Researcher: The target is a Bacteroidota single-stranded DNA-binding protein: MRGMNRVMLVGNLGKDPEVKILGDGISVARIQLATTEVFRDKDGTAKADTQWHTVIFWRGLAELAGKYLRKGSLVYVEGKMRYRKYEDKEGVMRYVAEVMANHLLMLDKRMSESKVDDSVEELLPF

The starting binder is a nanobody: QVQLVESGGGLVQPGGSLRLSCAASRSITDRNLVGWYRQAPGKERESVASHFLEIFIRYADSVKGRFTISRDNAKNTVYLQMNSLKPEDTAVYYCTTRELNSVGGSWGQGTQVTVSS

Co-folded model of the target and the binder:
Amino acid sequence: MRGMNRVMLVGNLGKDPEVKILGDGISVARIQLATTEVFRDKDGTAKADTQWHTVIFWRGLAELAGKYLRKGSLVYVEGKMRYRKYEDKEGVMRYVAEVMANHLLMLDKRMSESKVDDSVEELLPF
Amino acid sequence: QVQLVESGGGLVQPGGSLRLSCAASRSITDRNLVGWYRQAPGKERESVASHFLEIFIRYADSVKGRFTISRDNAKNTVYLQMNSLKPEDTAVYYCTTRELNSVGGSWGQGTQVTVSS
Repeated sequence: MRGMNRVMLVGNLGKDPEVKILGDGISVARIQLATTEVFRDKDGTAKADTQWHTVIFWRGLAELAGKYLRKGSLVYVEGKMRYRKYEDKEGVMRYVAEVMANHLLMLDKRMSESKVDDSVEELLPF
Repeated sequence: QVQLVESGGGLVQPGGSLRLSCAASRSITDRNLVGWYRQAPGKERESVASHFLEIFIRYADSVKGRFTISRDNAKNTVYLQMNSLKPEDTAVYYCTTRELNSVGGSWGQGTQVTVSS
């Protein structure tokens, strides 16, 4: 029996990506992504529910994330949930939930104001 | 490489309506970001509308309530319905797409919209 594990999120980065290049040259990037749902309570008052997600990118997507995403960037990510635990330096068990992303789409398209005169032929202003 | 061809532009009086179409040379899916930009003479190109999945549709404040982006994936076509047109809407309008995992996208050649008495 096969299961399914898929997560799709649209939200804004809470801070710049954290990027590492591992000893074998493999890139990994981590972002903190906020998703906000707006709804009205029973009194008609507008409310917002914001959830925070840790999203992990590897290799080419990590490089793309590190190069083009920043605090406030609006993105779509798709991937799978991973739950893991680890023991920190103080011996405390820590529990984390992470989205292991394999798809990224930048949605805010504010590139026309950047002074980027580079040779990237695949990059087009939005 | 997707080729995009815009049509439906023209001259219209203030308060009028136009519907722009954008034909894509390949399949576009719900996982493509599609959008419309415009550029008036001497101004920077600006986003007008974008559409991604059924839940992400955005408009520039200057067109909200007057313009509607939509798409027909079976026909590989993106639309921009423009109502209550103002002289300030005069520009070349461009259709654009962006695919997953890409920083770049495809642009059409543009269609001129002129709103004038």

How does it sit, numbering each chain sequentially?

Modeller: All structures and outcomes here are computed, not measured. In binder CDR3, N101 hydrogen-bonds to the backbone of target N102 and L104, while L100 and V103 cover hydrophobic patches. Binder L33, F52 and F56 gather around target L107, and binder R31 pairs with target E78.

Researcher: True or false: E to F at position 99 with N to L at 101 would cost some binding.

Modeller: True, predicted binding falls sharply. No reliable pose emerges. Leucine cannot make asparagine's side-chain hydrogen bonds, a plausible cause, though neither change is isolated.

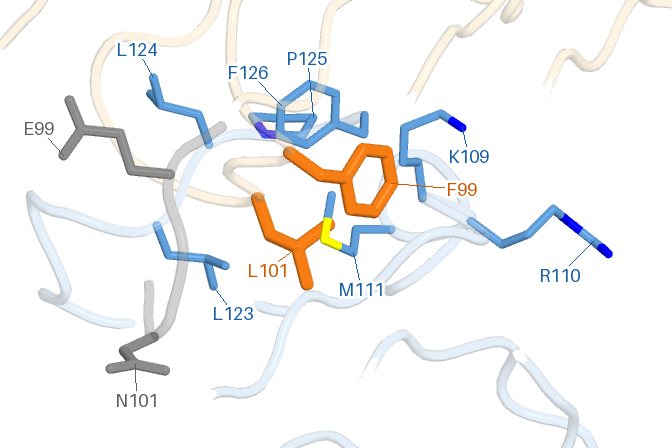
Binder F99 and L101 overlaid on the earlier pose near target M111 and F126, with old side chains gray, new ones orange and target residues blue. In every panel, a dashed line is a polar contact in that particular model; a bond that most other predictions lack is treated as absent in the text.

Researcher: Characterise the effect of F to W at position 52 with S to L at 106.

Modeller: Unfavourable: predicted binding suffers. Binder W52 keeps the old contacts and adds target V10, but the pose shifts and binder R98 leaves target F126. The larger ring may fit awkwardly. The starting design stays.

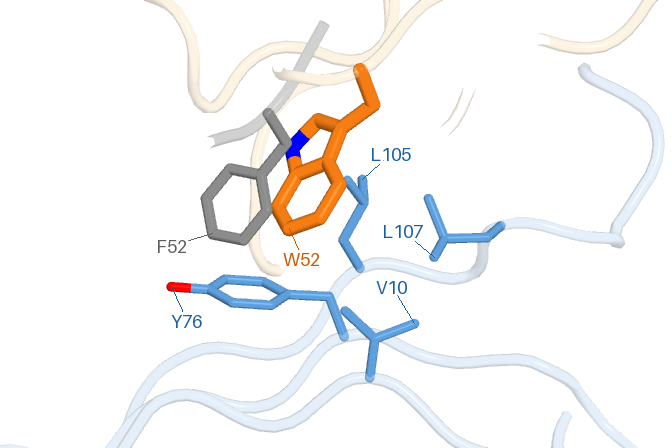
F to W at position 52, with target V10, Y76, L105 and L107.

Researcher: Does R to K at position 31 with G to E at 105 raise, lower or preserve binding?

Modeller: It raises predicted binding, and both changes carry forward. Lysine keeps the salt bridge to target E78 without arginine's closeness to target R6, perhaps easing repulsion. The pose shifts, and binder E105 makes no lasting contact.

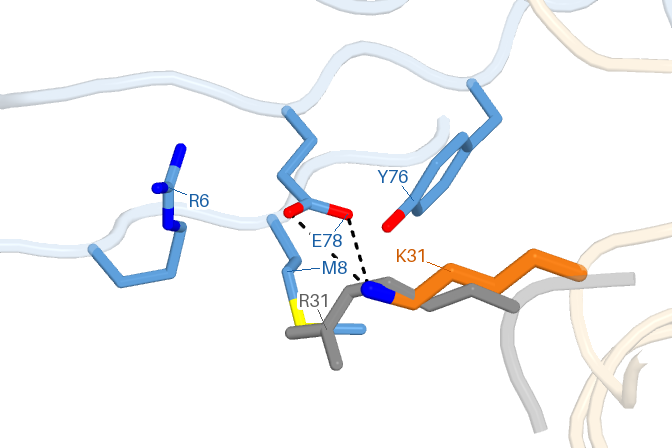
R to K at position 31, with target R6 and E78.

Researcher: Would a variant with F to V at position 52, F to W at 56 and R to Q at 98 bind less well than the best design so far?

Modeller: Yes, far less well in the prediction, with no dependable pose. Both phenylalanines previously met target L107, and the arginine bonded to target M106's backbone. Any of these may be missed.

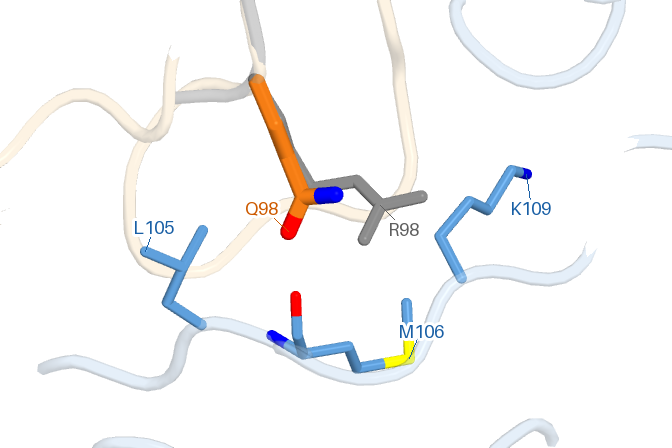
R to Q at position 98, overlaid on the earlier pose near target L105 and M106.

Researcher: True or false: F to L at position 52, L to W at 100 and N to W at 101 would weaken binding.

Modeller: True, a large loss is predicted, and placement is uncertain. Two tryptophans may crowd the target strand around H103, where smaller residues fitted.

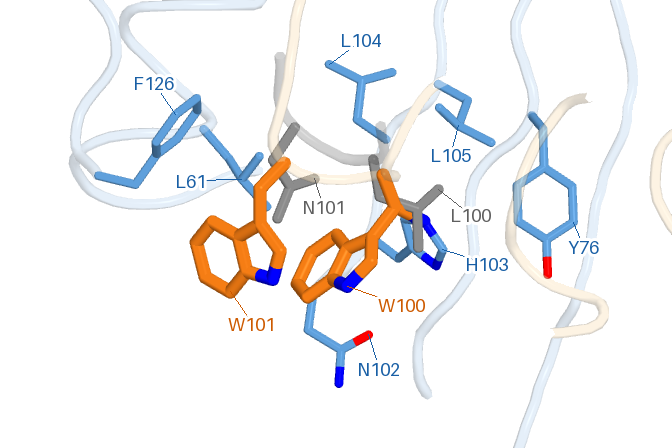
The changes to W100 and W101, with target Y76, H103 and L104.

Researcher: Characterise F to V at position 56, R to W at 98 and E to F at 105.

Modeller: Very unfavourable: modelled binding suffers, without a convincing pose. Tryptophan may fail to replace arginine's long reach to the target backbone, though the other changes could contribute.

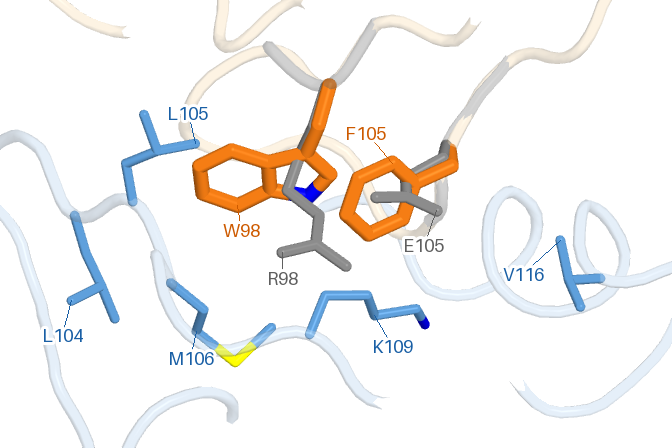
The changes to W98 and F105, overlaid on the earlier pose near target M106 and K109.

Researcher: Indicate whether N to W at position 101, V to L at 103 and E to Q at 105 raise, lower or preserve binding.

Modeller: They greatly lower expected binding, leaving the pose unresolved. Added bulk may disrupt the asparagine's backbone bonds or the valine's fit against target L64 and Y68.

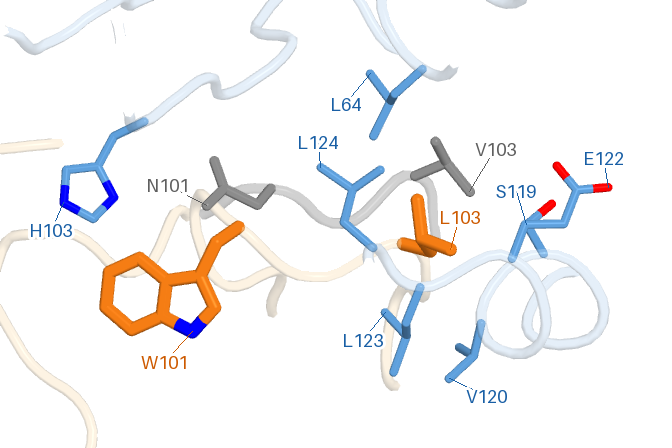
The changes to W101 and L103, overlaid on the earlier pose near target L64 and H103.

Researcher: With N to T at position 32, I to F at 55 and R to P at 58, would it bind less well?

Modeller: No, it is predicted to bind better, becoming the best design so far. In a shifted pose, binder F55 rests against target V10, which isoleucine only grazed. That hydrophobic contact may help; binder T32 and P58 have no steady partners.

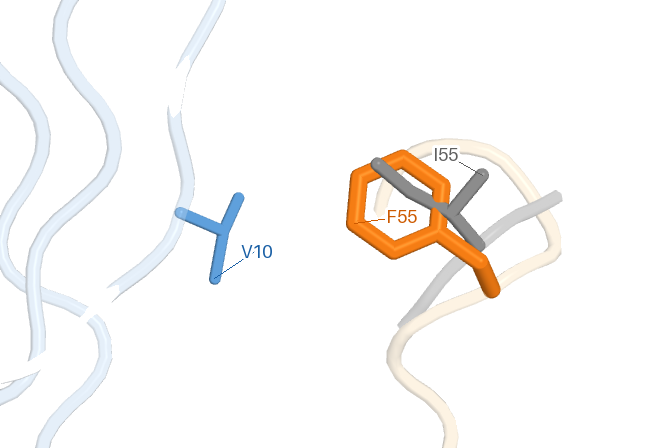
I to F at position 55, with target V10.

Researcher: True or false: F to A at position 52, F to Y at 55 and N to V at 101 would cost binding.

Modeller: True, computed binding drops steeply, and no pose is trustworthy. Alanine removes the ring covering target Y76, L105 and L107, and valine's side chain cannot hydrogen-bond. Either could matter.

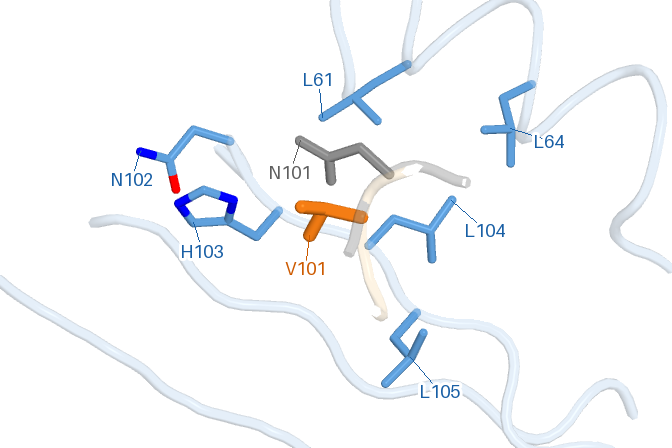
N to V at position 101, overlaid on the earlier pose near target L61 and L104.

Researcher: Characterise L to I at position 33, E to R at 99 and S to V at 102.

Modeller: Strongly unfavourable for predicted binding. Binder I33 keeps target L107 and adds L105, while the other two positions still only brush the target. The contacts do not explain the loss.

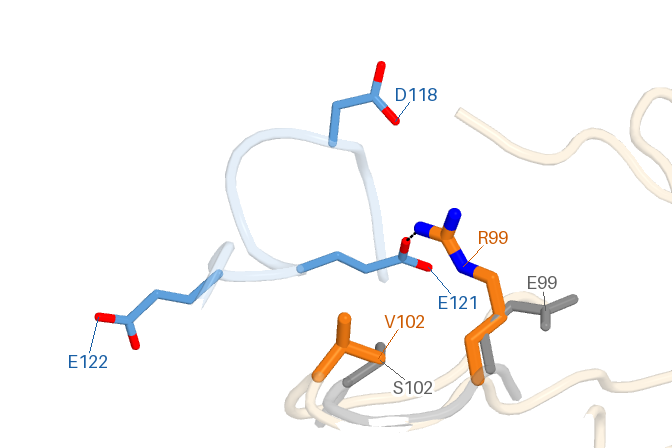
The changes to R99 and V102, with target D118, E121 and E122.

Researcher: Do L to I at position 100, N to S at 101 and S to N at 102 raise, lower or preserve binding?

Modeller: They lower predicted binding greatly. Binder S101 still bonds to target L104 but loses L61, and binder I100 loses target L105. Lost packing in the shifted pose may outweigh a new salt bridge from binder E105 to target R110.

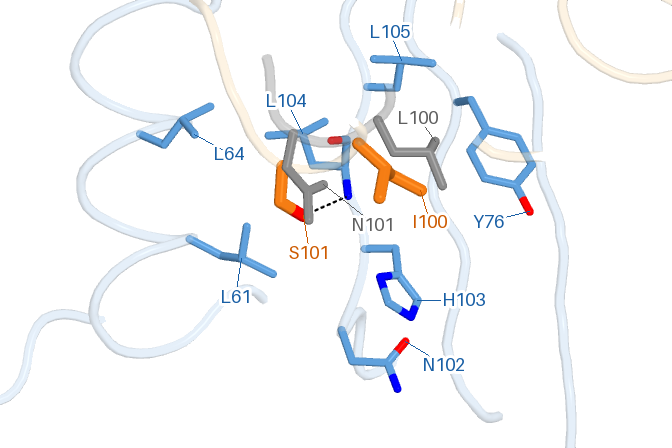
The changes to I100 and S101, with target L61, L104 and L105.

Researcher: With D to S at position 30, F to M at 56 and S to V at 102, would it bind less well?

Modeller: No, modelled binding improves, and all three carry forward. None of the new residues holds a steady contact. However, binder F55 takes over target L74 from binder F56, and binder R98 gains a bond to target D108's backbone, so the benefit may be indirect.

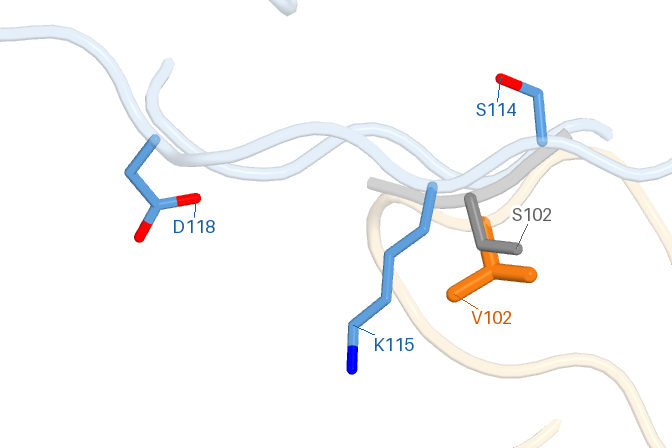
S to V at position 102, with target S114, K115 and D118.

Researcher: True or false: F to N at position 55, L to F at 100 and V to I at 103 would weaken binding.

Modeller: True, the predicted loss is large. Binder F100 and I103 retain their partners as the pose shifts, but polar N55 gives up target V10 and L74. Uncovering that hydrophobic patch is a likely contributor.

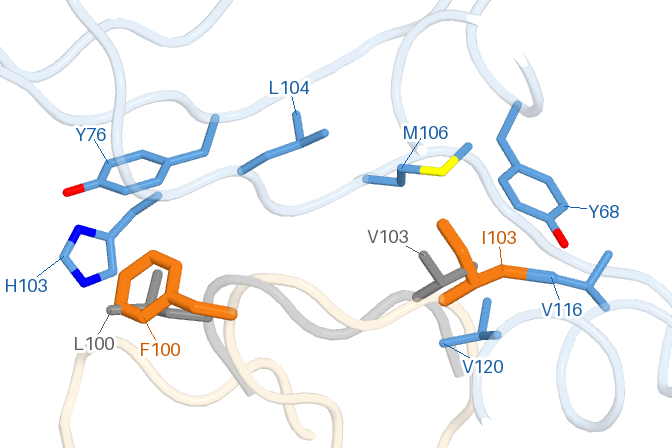
The changes to F100 and I103 near target Y68 and Y76, with the old binder overlaid on the new pose.

Researcher: Characterise K to A at position 31, N to Q at 101 and V to T at 103.

Modeller: Unfavourable: expected binding suffers badly, with no credible pose. Alanine cannot pair with target E78, glutamine may overreach the backbone, and threonine adds polarity where valine met target L64 and Y68.

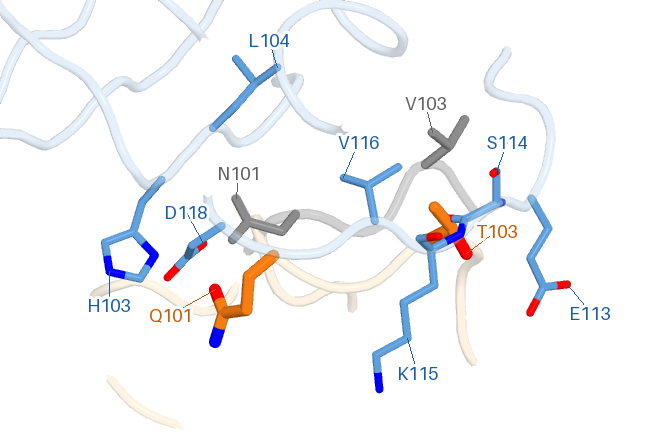
The changes to Q101 and T103, overlaid on the earlier pose near target H103 and L104.

Researcher: Indicate whether F to D at position 52, L to I at 53 and N to D at 101 raise, lower or preserve binding.

Modeller: They lower computed binding severely, and the binder cannot be placed reliably. Aspartate probably suits neither site: it puts charge on a hydrophobic surface and lacks asparagine's side-chain hydrogen-bond donor.

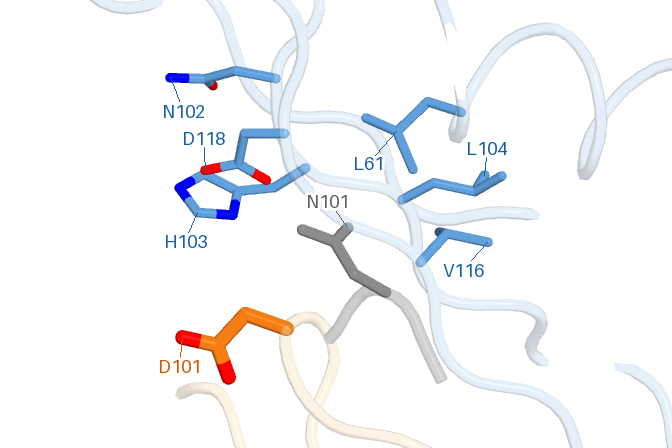
N to D at position 101, overlaid on the earlier pose near target L61, N102 and L104.

Researcher: Which design is best overall?

Modeller: The one from trial 12, predicted to bind far better than the start, with moderate confidence in its interface: QVQLVESGGGLVQPGGSLRLSCAASRSITSKTLVGWYRQAPGKERESVASHFLEFMIPYADSVKGRFTISRDNAKNTVYLQMNSLKPEDTAVYYCTTRELNVVGESWGQGTQVTVSS

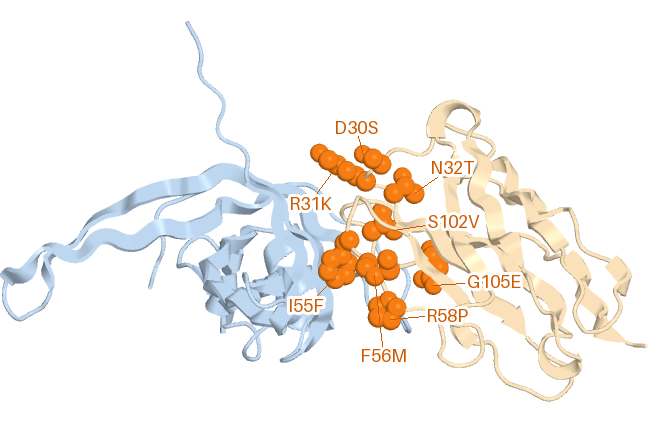
The final complex, target pale blue and binder pale orange, with side chains that differ from the start as orange spheres.

Researcher: What does this target want from a binder?

Modeller: The predictions favour hydrophobic cover: binder F52 and F55 over the target patch of V10, L74, Y76, L105 and L107, binder L100 on target Y76, H103 and L105, and compact binder V103 against target L64 and Y68. They also favour binder N101 and R98 bonding to the target backbone, and binder K31 pairing with target E78.

Changes came in groups, so individual roles are inferred. Still, every variant replacing binder F52, R98, L100, N101 or V103 fares worse in the predictions. Avoid adding bulk at those positions, shrinking binder F52, or putting polar side chains on the hydrophobic patches.